# A minibinder along an exposed strand of a cupin domain

The starting design is a 68-residue minibinder that lays its first strand alongside a strand near the N terminus of its target, a cupin domain-containing protein from Lentisphaerota. All structures and changes in binding described here come from computation, not experiment.

Target sequence: MHRFNDQYPVEIREKMKGGTGSVRFEHIWKKNSDEEMHSGCRQFSRLTLAPGCSVGKHGHQGEEEIYYILSGHVRTLDNGEWIELGPGDATICRSGEEHAMECVGPEPCVYLAVVIVY

Starting design: QLTPEERALAIGRRWLRDNAPDSDEVSVIAYPAPAGGYVVVASATSLPEVTVFDVDPEGRRARERRLN

Backbone model:
Amino acid sequence: MHRFNDQYPVEIREKMKGGTGSVRFEHIWKKNSDEEMHSGCRQFSRLTLAPGCSVGKHGHQGEEEIYYILSGHVRTLDNGEWIELGPGDATICRSGEEHAMECVGPEPCVYLAVVIVY
Amino acid sequence: QLTPEERALAIGRRWLRDNAPDSDEVSVIAYPAPAGGYVVVASATSLPEVTVFDVDPEGRRARERRLN
């Protein structure tokens, strides 16, 4: 099974988890609408934050979320510590942990997000 | 100029501004439809149900889908 880059459903979330501005999702695969995903992975998406946009602080239960930065720079909250990440850097939020994400510009941040349910 | 997909998303975002102006978080997703056009799903924390639109291939006309 395959998908081309122009076939991904696009989602816009505003004030995501109490954040600022909007988050643009390109859902490469997302469990819920067809038979494509059979593992514990429920979401594999490419996200874009414009400068100054953010995803607010939130946690995960019974799952984990991996971010991998493709371009731009972010501040991410990693268990109470704010860390700057750039292209090629990664972070994971495991069950019972909290994280947040802010684009620190001047370029948009583009990153991959993978959510794996236990 | 907006693409057809961007116009389809804008329909859902405008509907949410009109129908859920005080919501804490909103979401609009556009699924490419097999027959062409888009299925647009709009949701907000202040609304109990999602609202679904069928949007034409150019992203200019939308019909709210009924569940009955």
């Amino acid at each position: 099974m395959h998908r081309f880059n122009d076939q991904y459903p696009v989602e816009i979330r505003e004030k995501m988890k109490g954040g600022t501005g909007s988050v643009r999702f390109e859902h490469i695969w997302k469990k819920n609408s067809d038979e494509e995903m059979h593992s514990g992975c429920r979401q594999f998406s490419r996200l874009t934050l414009a400068p100054g946009c953010s995803v607010g602080k939130h946690g995960h239960q019974g799952e984990e979320e991996i971010y991998y930065i493709l371009s731009g720079h972010v501040r991410t909250l990693d268990n109470g510590e704010w860390i700057e990440l750039g292209p090629g850097d990664a972070t994971i939020c495991r069950s019972g942990e909290e994280h947040a994400m802010e684009c620190v510009g001047p370029e948009p941040c583009v990153y991959l997000a993978v959510v794996i349910v236990y | 100029q907006l693409t057809p997909e961007e116009r389809a998303l804008a329909i859902g975002r405008r509907w949410l501004r009109d129908n859920a102006p005080d919501s804490d978080e909103v979401s609009v997703i556009a699924y490419p439809a097999p027959a062409g056009g888009y299925v647009v799903v709009a949701s907000a924390t202040s609304l109990p149900e999602v609202t679904v639109f069928d949007v034409d291939p150019e992203g200019r006309r939308a019909r709210e889908r009924r569940l009955n």

Binder V26, V28 and A30 form backbone hydrogen bonds with target E14, I12 and V10, respectively. From the binder's first helix, E5, L9 and R13 cover target V10 and I12, and binder R13 also forms a salt bridge with target E14. The loop before the binder strand meets target K15 to K17, while binder I29 and Y31 rest against target P9.

## The paired strand and its surroundings

The first candidate combines E to D at position 5 with A to F at position 30, and is predicted to bind much more weakly. Binder F30 keeps its backbone bond and adds side-chain contact with target V10, but the shorter D5 and the unedited L9 both lose that valine. The ring may displace the helix's packing.

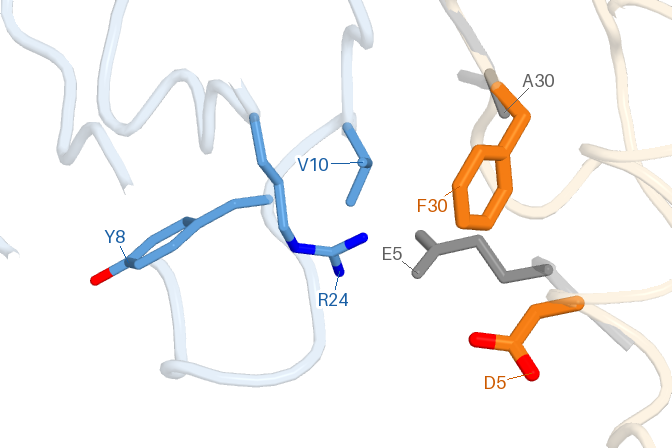
Binder A to F at position 30 and E to D at position 5 near target Y8, V10 and R24, with old side chains gray, new ones orange and target residues blue. Each close-up shows one of several predicted models, with close polar atoms joined by dashes; some don't hold up in repeat predictions, and the text doesn't count them.

With A to E at position 10 and D to P at position 22, predicted binding is improved. Binder E10 makes no lasting target contact, while P22 takes over from S23 a backbone hydrogen bond to target K15. Proline may stiffen the loop. Both edits are carried forward.

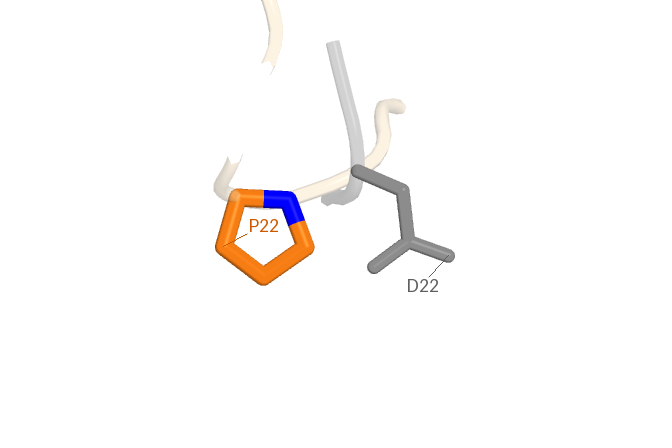
Binder D to P at position 22, with no target residue near enough to draw.

Adding V to T at position 26 and E to R at position 64 is predicted to strengthen binding, and both are kept. Binder T26 retains the backbone bond to target E14 but loses valine's packing against it, and R64 lies off the interface. These contacts do not explain the gain.

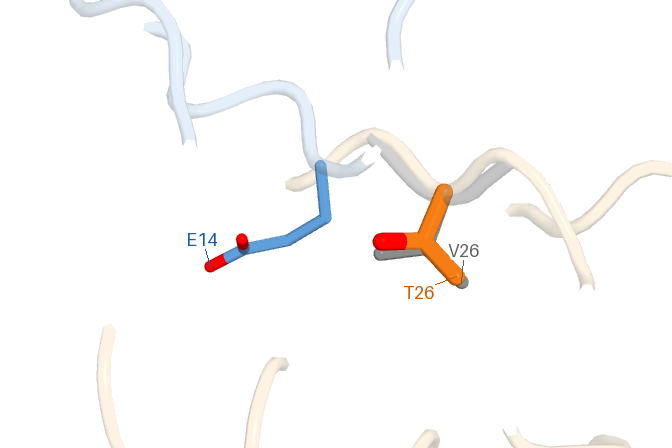
Binder V to T at position 26 beside target E14.

E to K at position 5 with E to Y at position 25 is predicted to weaken binding greatly. No reliable placement of the binder emerges. In the best design so far, binder E25 forms a salt bridge with target R13, lies against K15 and M16, and hydrogen-bonds to the K17 backbone. Losing an acid in this basic neighborhood is a plausible cause.

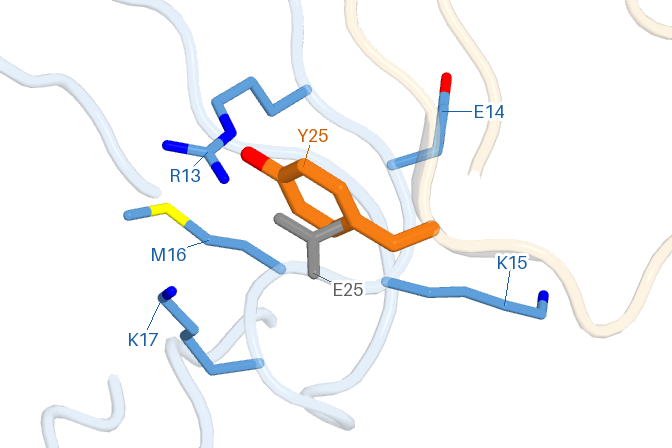
Binder E to Y at position 25, superimposed on the earlier pose, near target R13 to K17.

A candidate with L to F at position 9, R to I at position 13 and S to N at position 27 is predicted to bind far more weakly. Binder F9 still covers target V10 and I12, and N27 still hydrogen-bonds to target E11. Binder I13, however, only grazes I12 and E14, and the lost salt bridge may contribute.

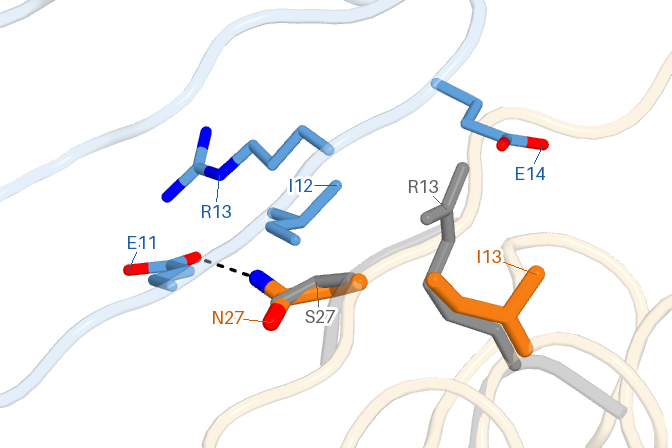
Binder S to N at position 27 and R to I at position 13 near target E11 to E14.

Predicted binding is sharply reduced by E to R at position 5, E to T at position 25 and V to D at position 28. The complex cannot be modelled with confidence. Besides removing the loop's glutamate, these edits put aspartate, a poor strand former, where the binder pairs with target I12.

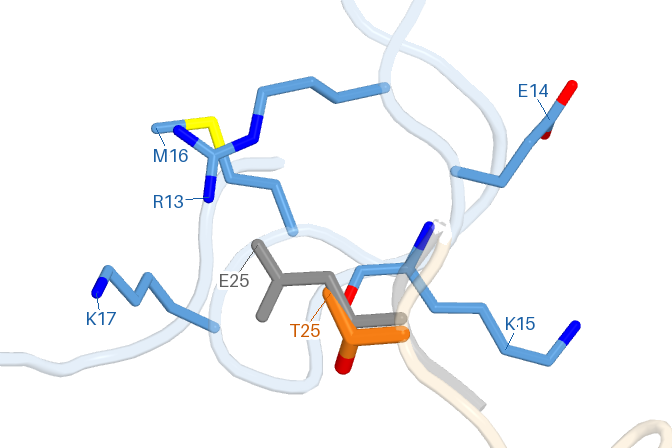
Binder E to T at position 25, overlaid on the earlier pose, near target R13 to K17.

L to K at position 9 with Y to F at position 31 also greatly reduces predicted binding. Binder K9 only brushes target V10, and F31 keeps little contact with target P9. The backbone bond from binder A30 to V10 disappears too. A charged side chain probably covers this hydrophobic patch poorly.

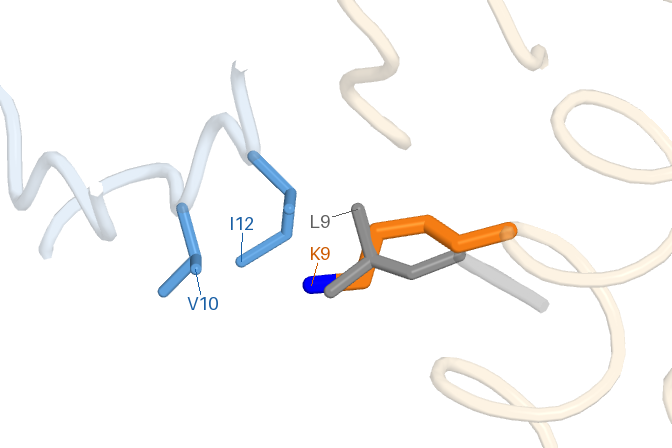
Binder L to K at position 9 beside target V10 and I12.

With A to M at position 30, P to R at position 32 and V to I at position 40, the binder is predicted to bind more tightly. Binder M30 adds packing on target V10, although E5 loses it. Binder R32 lies against target Q7 and hydrogen-bonds to the backbone of D6, Q7 and Y8, a loop the proline did not engage. I40 stays clear of the target. The longer interface probably helps, and all three edits are kept.

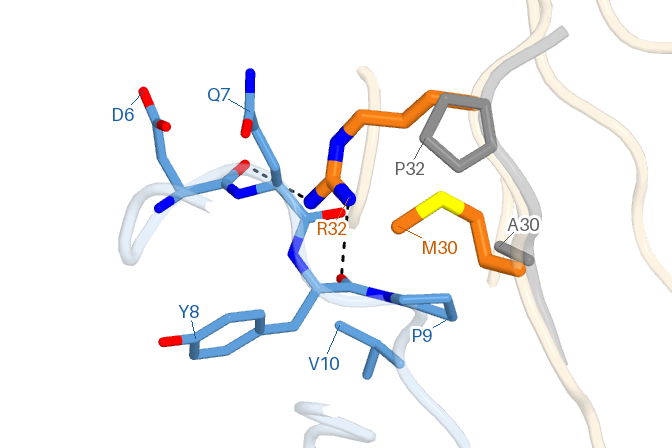
Binder P to R at position 32 and A to M at position 30 beside target D6 to V10.

The combination of L to E at position 9, T to K at position 26 and I to N at position 29 is predicted to bind much more weakly. Binder E9 gains a salt bridge with target R24 but leaves V10, and binder R13 comes away from target I12. K26 and N29 keep their predecessors' contacts. The new charge pair seems not to repay the lost hydrophobic cover.

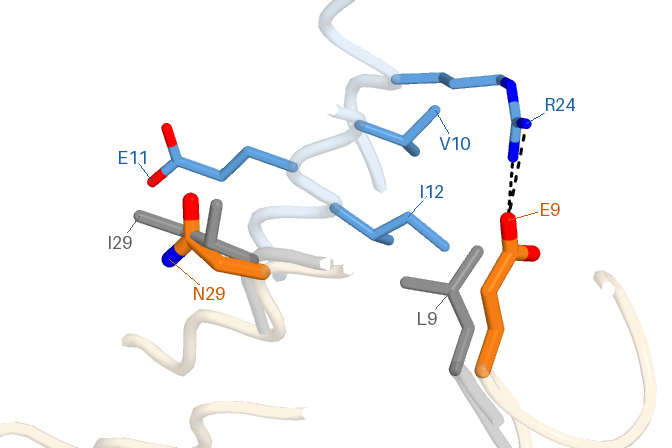
Binder L to E at position 9 and I to N at position 29 near target V10, E11, I12 and R24.

Predicted binding is essentially unchanged by D to L at position 24 and V to T at position 28, so neither is kept. Binder position 24 only skims target E14 and K15 either way. T28, branched like valine and suited to a strand, preserves the backbone bond to target I12.

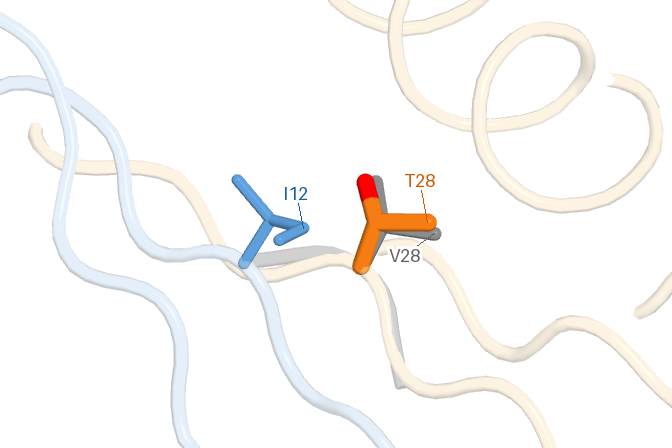
Binder V to T at position 28 beside target I12.

## The flanking loops and the contacts between them

P to G at position 22 with E to Q at position 25 is predicted to weaken binding. Binder G22 loses proline's slight contact with target K15. Q25 gives up the glutamate's whole network and merely grazes target E14. Lost charge and a looser loop could both contribute.

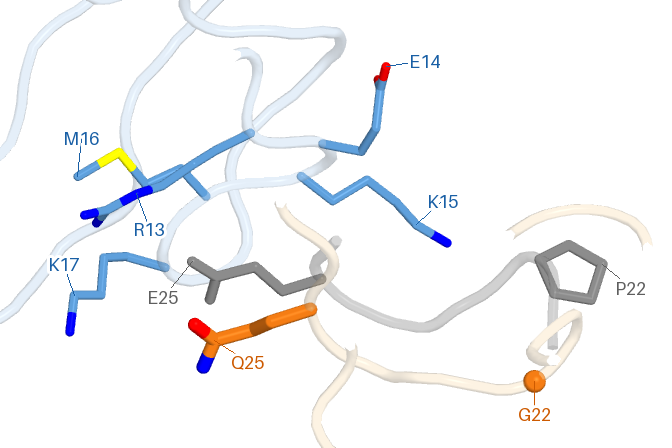
Binder E to Q at position 25 and P to G at position 22 near target R13 to K17.

Predicted binding is reduced by R to M at position 13, E to Q at position 25 and R to L at position 32. This time binder Q25 holds target K15 to K17, and M13 still covers target I12. Yet the salt bridges to target R13 and E14 are gone, and L32 leaves the target loop, suggesting that the polar contacts matter.

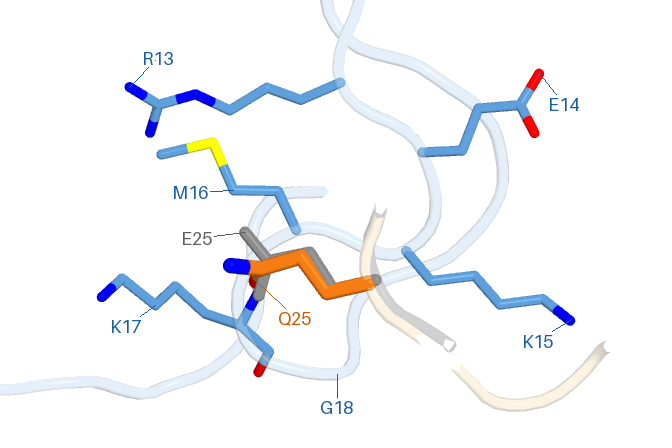
Binder E to Q at position 25 near target R13 to G18.

A candidate carrying D to N at position 24, S to I at position 27 and R to N at position 32 is predicted to bind far more weakly. Its position on the target is uncertain. Isoleucine cannot reproduce serine's hydrogen bond to target E11, and asparagine may be too short to replace arginine at target D6 to Y8.

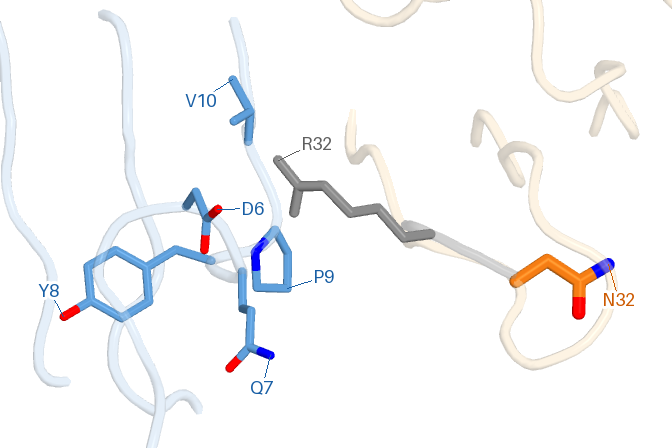
Binder R to N at position 32, placed on the earlier pose, near target D6 to V10.

R to Q at position 13 with E to H at position 25 brings a large drop in predicted binding. Binder Q13 scarcely reaches target I12 and E14, and H25 retains only packing on target K15. Again, both positions lose their salt bridges.

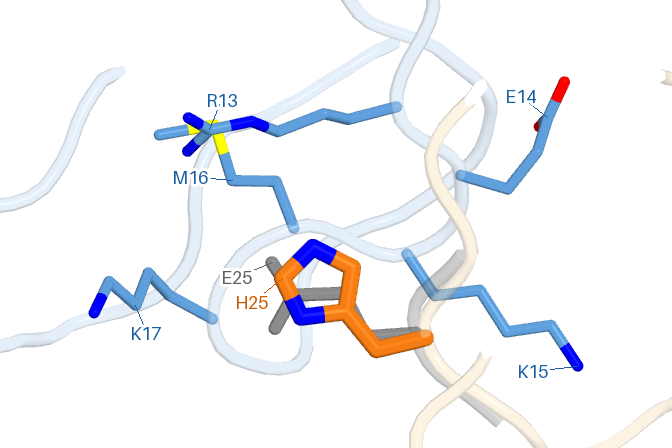
Binder E to H at position 25 near target R13 to K17.

E to Y at position 25 with T to E at position 26 is predicted to weaken binding markedly. Binder Y25 leans on target R13 but abandons K15 to K17, and E26 loses the backbone bond to target E14. Moving the acid along the chain evidently does not replace its role, perhaps because it now neighbors another acid.

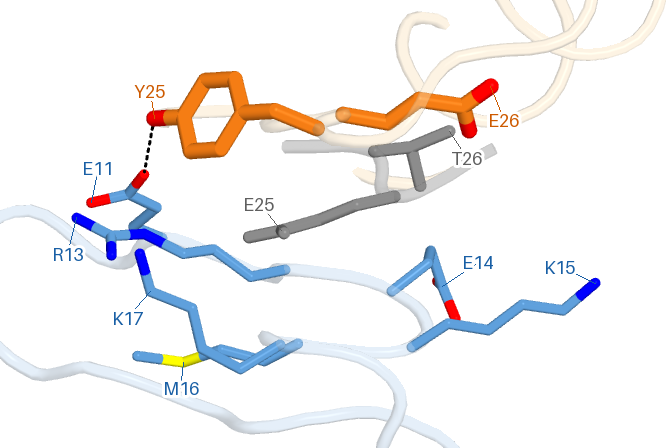
Binder E to Y at position 25 and T to E at position 26 near target E11 and R13 to K17.

With S to L at position 27 and M to I at position 30, predicted binding is greatly reduced. Binder L27 lies against target E11 and R13 without serine's hydrogen bond. I30 keeps methionine's contacts, but the unedited R32 loses target Q7 and Y8, hinting at a shift along the interface.

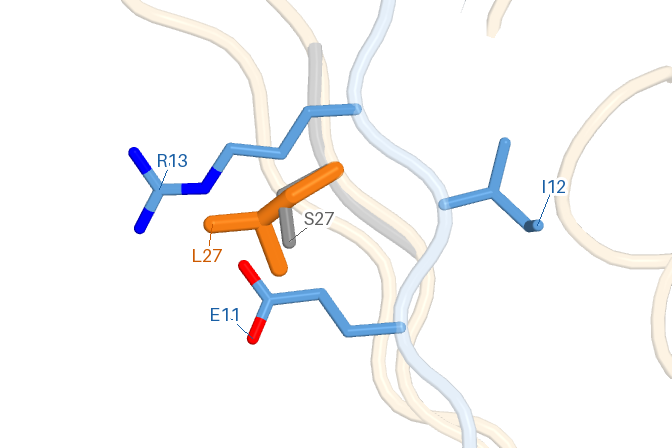
Binder S to L at position 27 near target E11, I12 and R13.

The candidate with E to V at position 25, T to V at position 26 and V to L at position 28 is predicted to bind much more weakly. Binder V25 loses the target, and V26 touches target E14 without the backbone bond, although L28 stays paired with target I12. Since the starting V26 made that bond, the accompanying edits are the likelier cause.

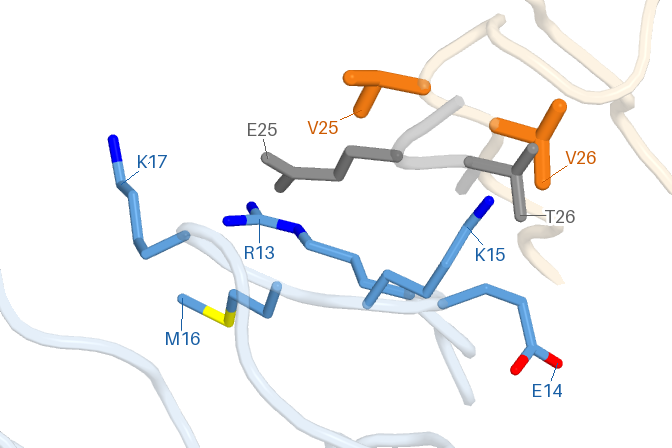
Binder E to V at position 25 and T to V at position 26 near target R13 to K17.

E to D at position 25 with S to Q at position 27 is predicted to weaken binding severely. Binder D25 keeps all the glutamate's contacts, while Q27 keeps the hydrogen bond to target E11 and adds packing on E11 and R13. The contacts offer no explanation, though side-chain length may matter.

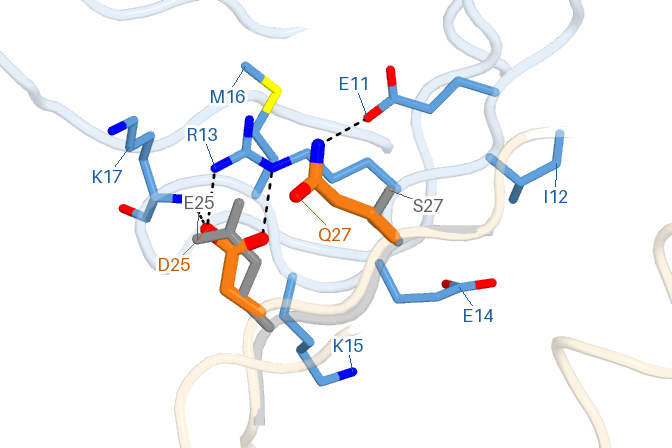
Binder E to D at position 25 and S to Q at position 27 near target E11 to K17.

L to I at position 9 with P to K at position 22 leaves predicted binding about the same, and neither is kept. Binder I9 covers target V10, though no longer I12, and K22 brushes target K15 as proline did.

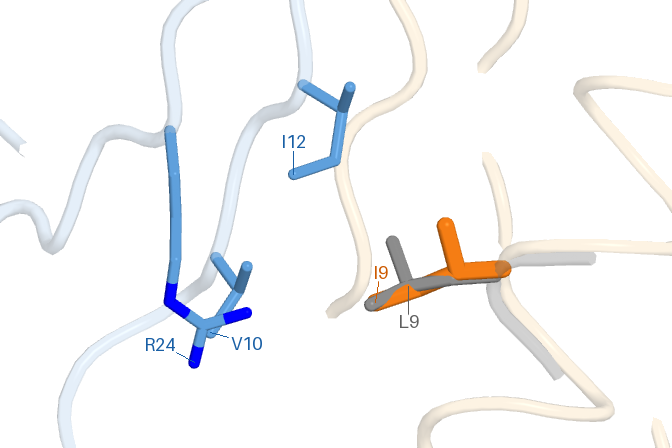
Binder L to I at position 9 near target V10, I12 and R24.

## The whole interface

The best design overall carries E10, P22, T26, M30, R32, I40 and R64. Its interface is modelled confidently, and it is predicted to bind much more tightly than the starting design.

Final design: QLTPEERALEIGRRWLRDNAPPSDETSVIMYRAPAGGYVIVASATSLPEVTVFDVDPEGRRARRRRLN

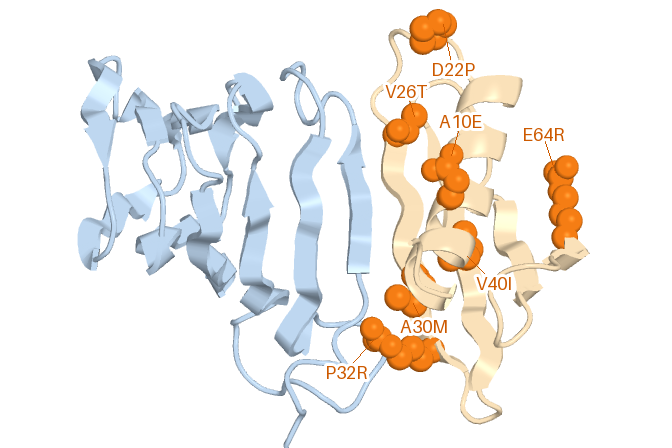
The final complex, with the target pale blue, the binder pale orange and side chains that differ from the start as orange spheres.

Because edits came in groups, each position's preference is an inference. The predictions favor a binder strand paired with target E14, I12 and V10, using threonine at position 26, valine or threonine at 28 and methionine at 30. Over target V10 and I12, they favor leucine or isoleucine at binder position 9 and arginine at 13, which also pairs with target E14. Binder I29 and Y31 add packing on target E11 and P9.

On the polar surfaces, they favor glutamate at binder position 25 for target R13 and K15 to K17, a small serine at 27 for target E11, and arginine at 32 for the backbone of target D6 to Y8. They disfavor charge at position 9, bulk at 27, and replacing the charged residues at 13, 25 or 32, even with aspartate in the case of 25.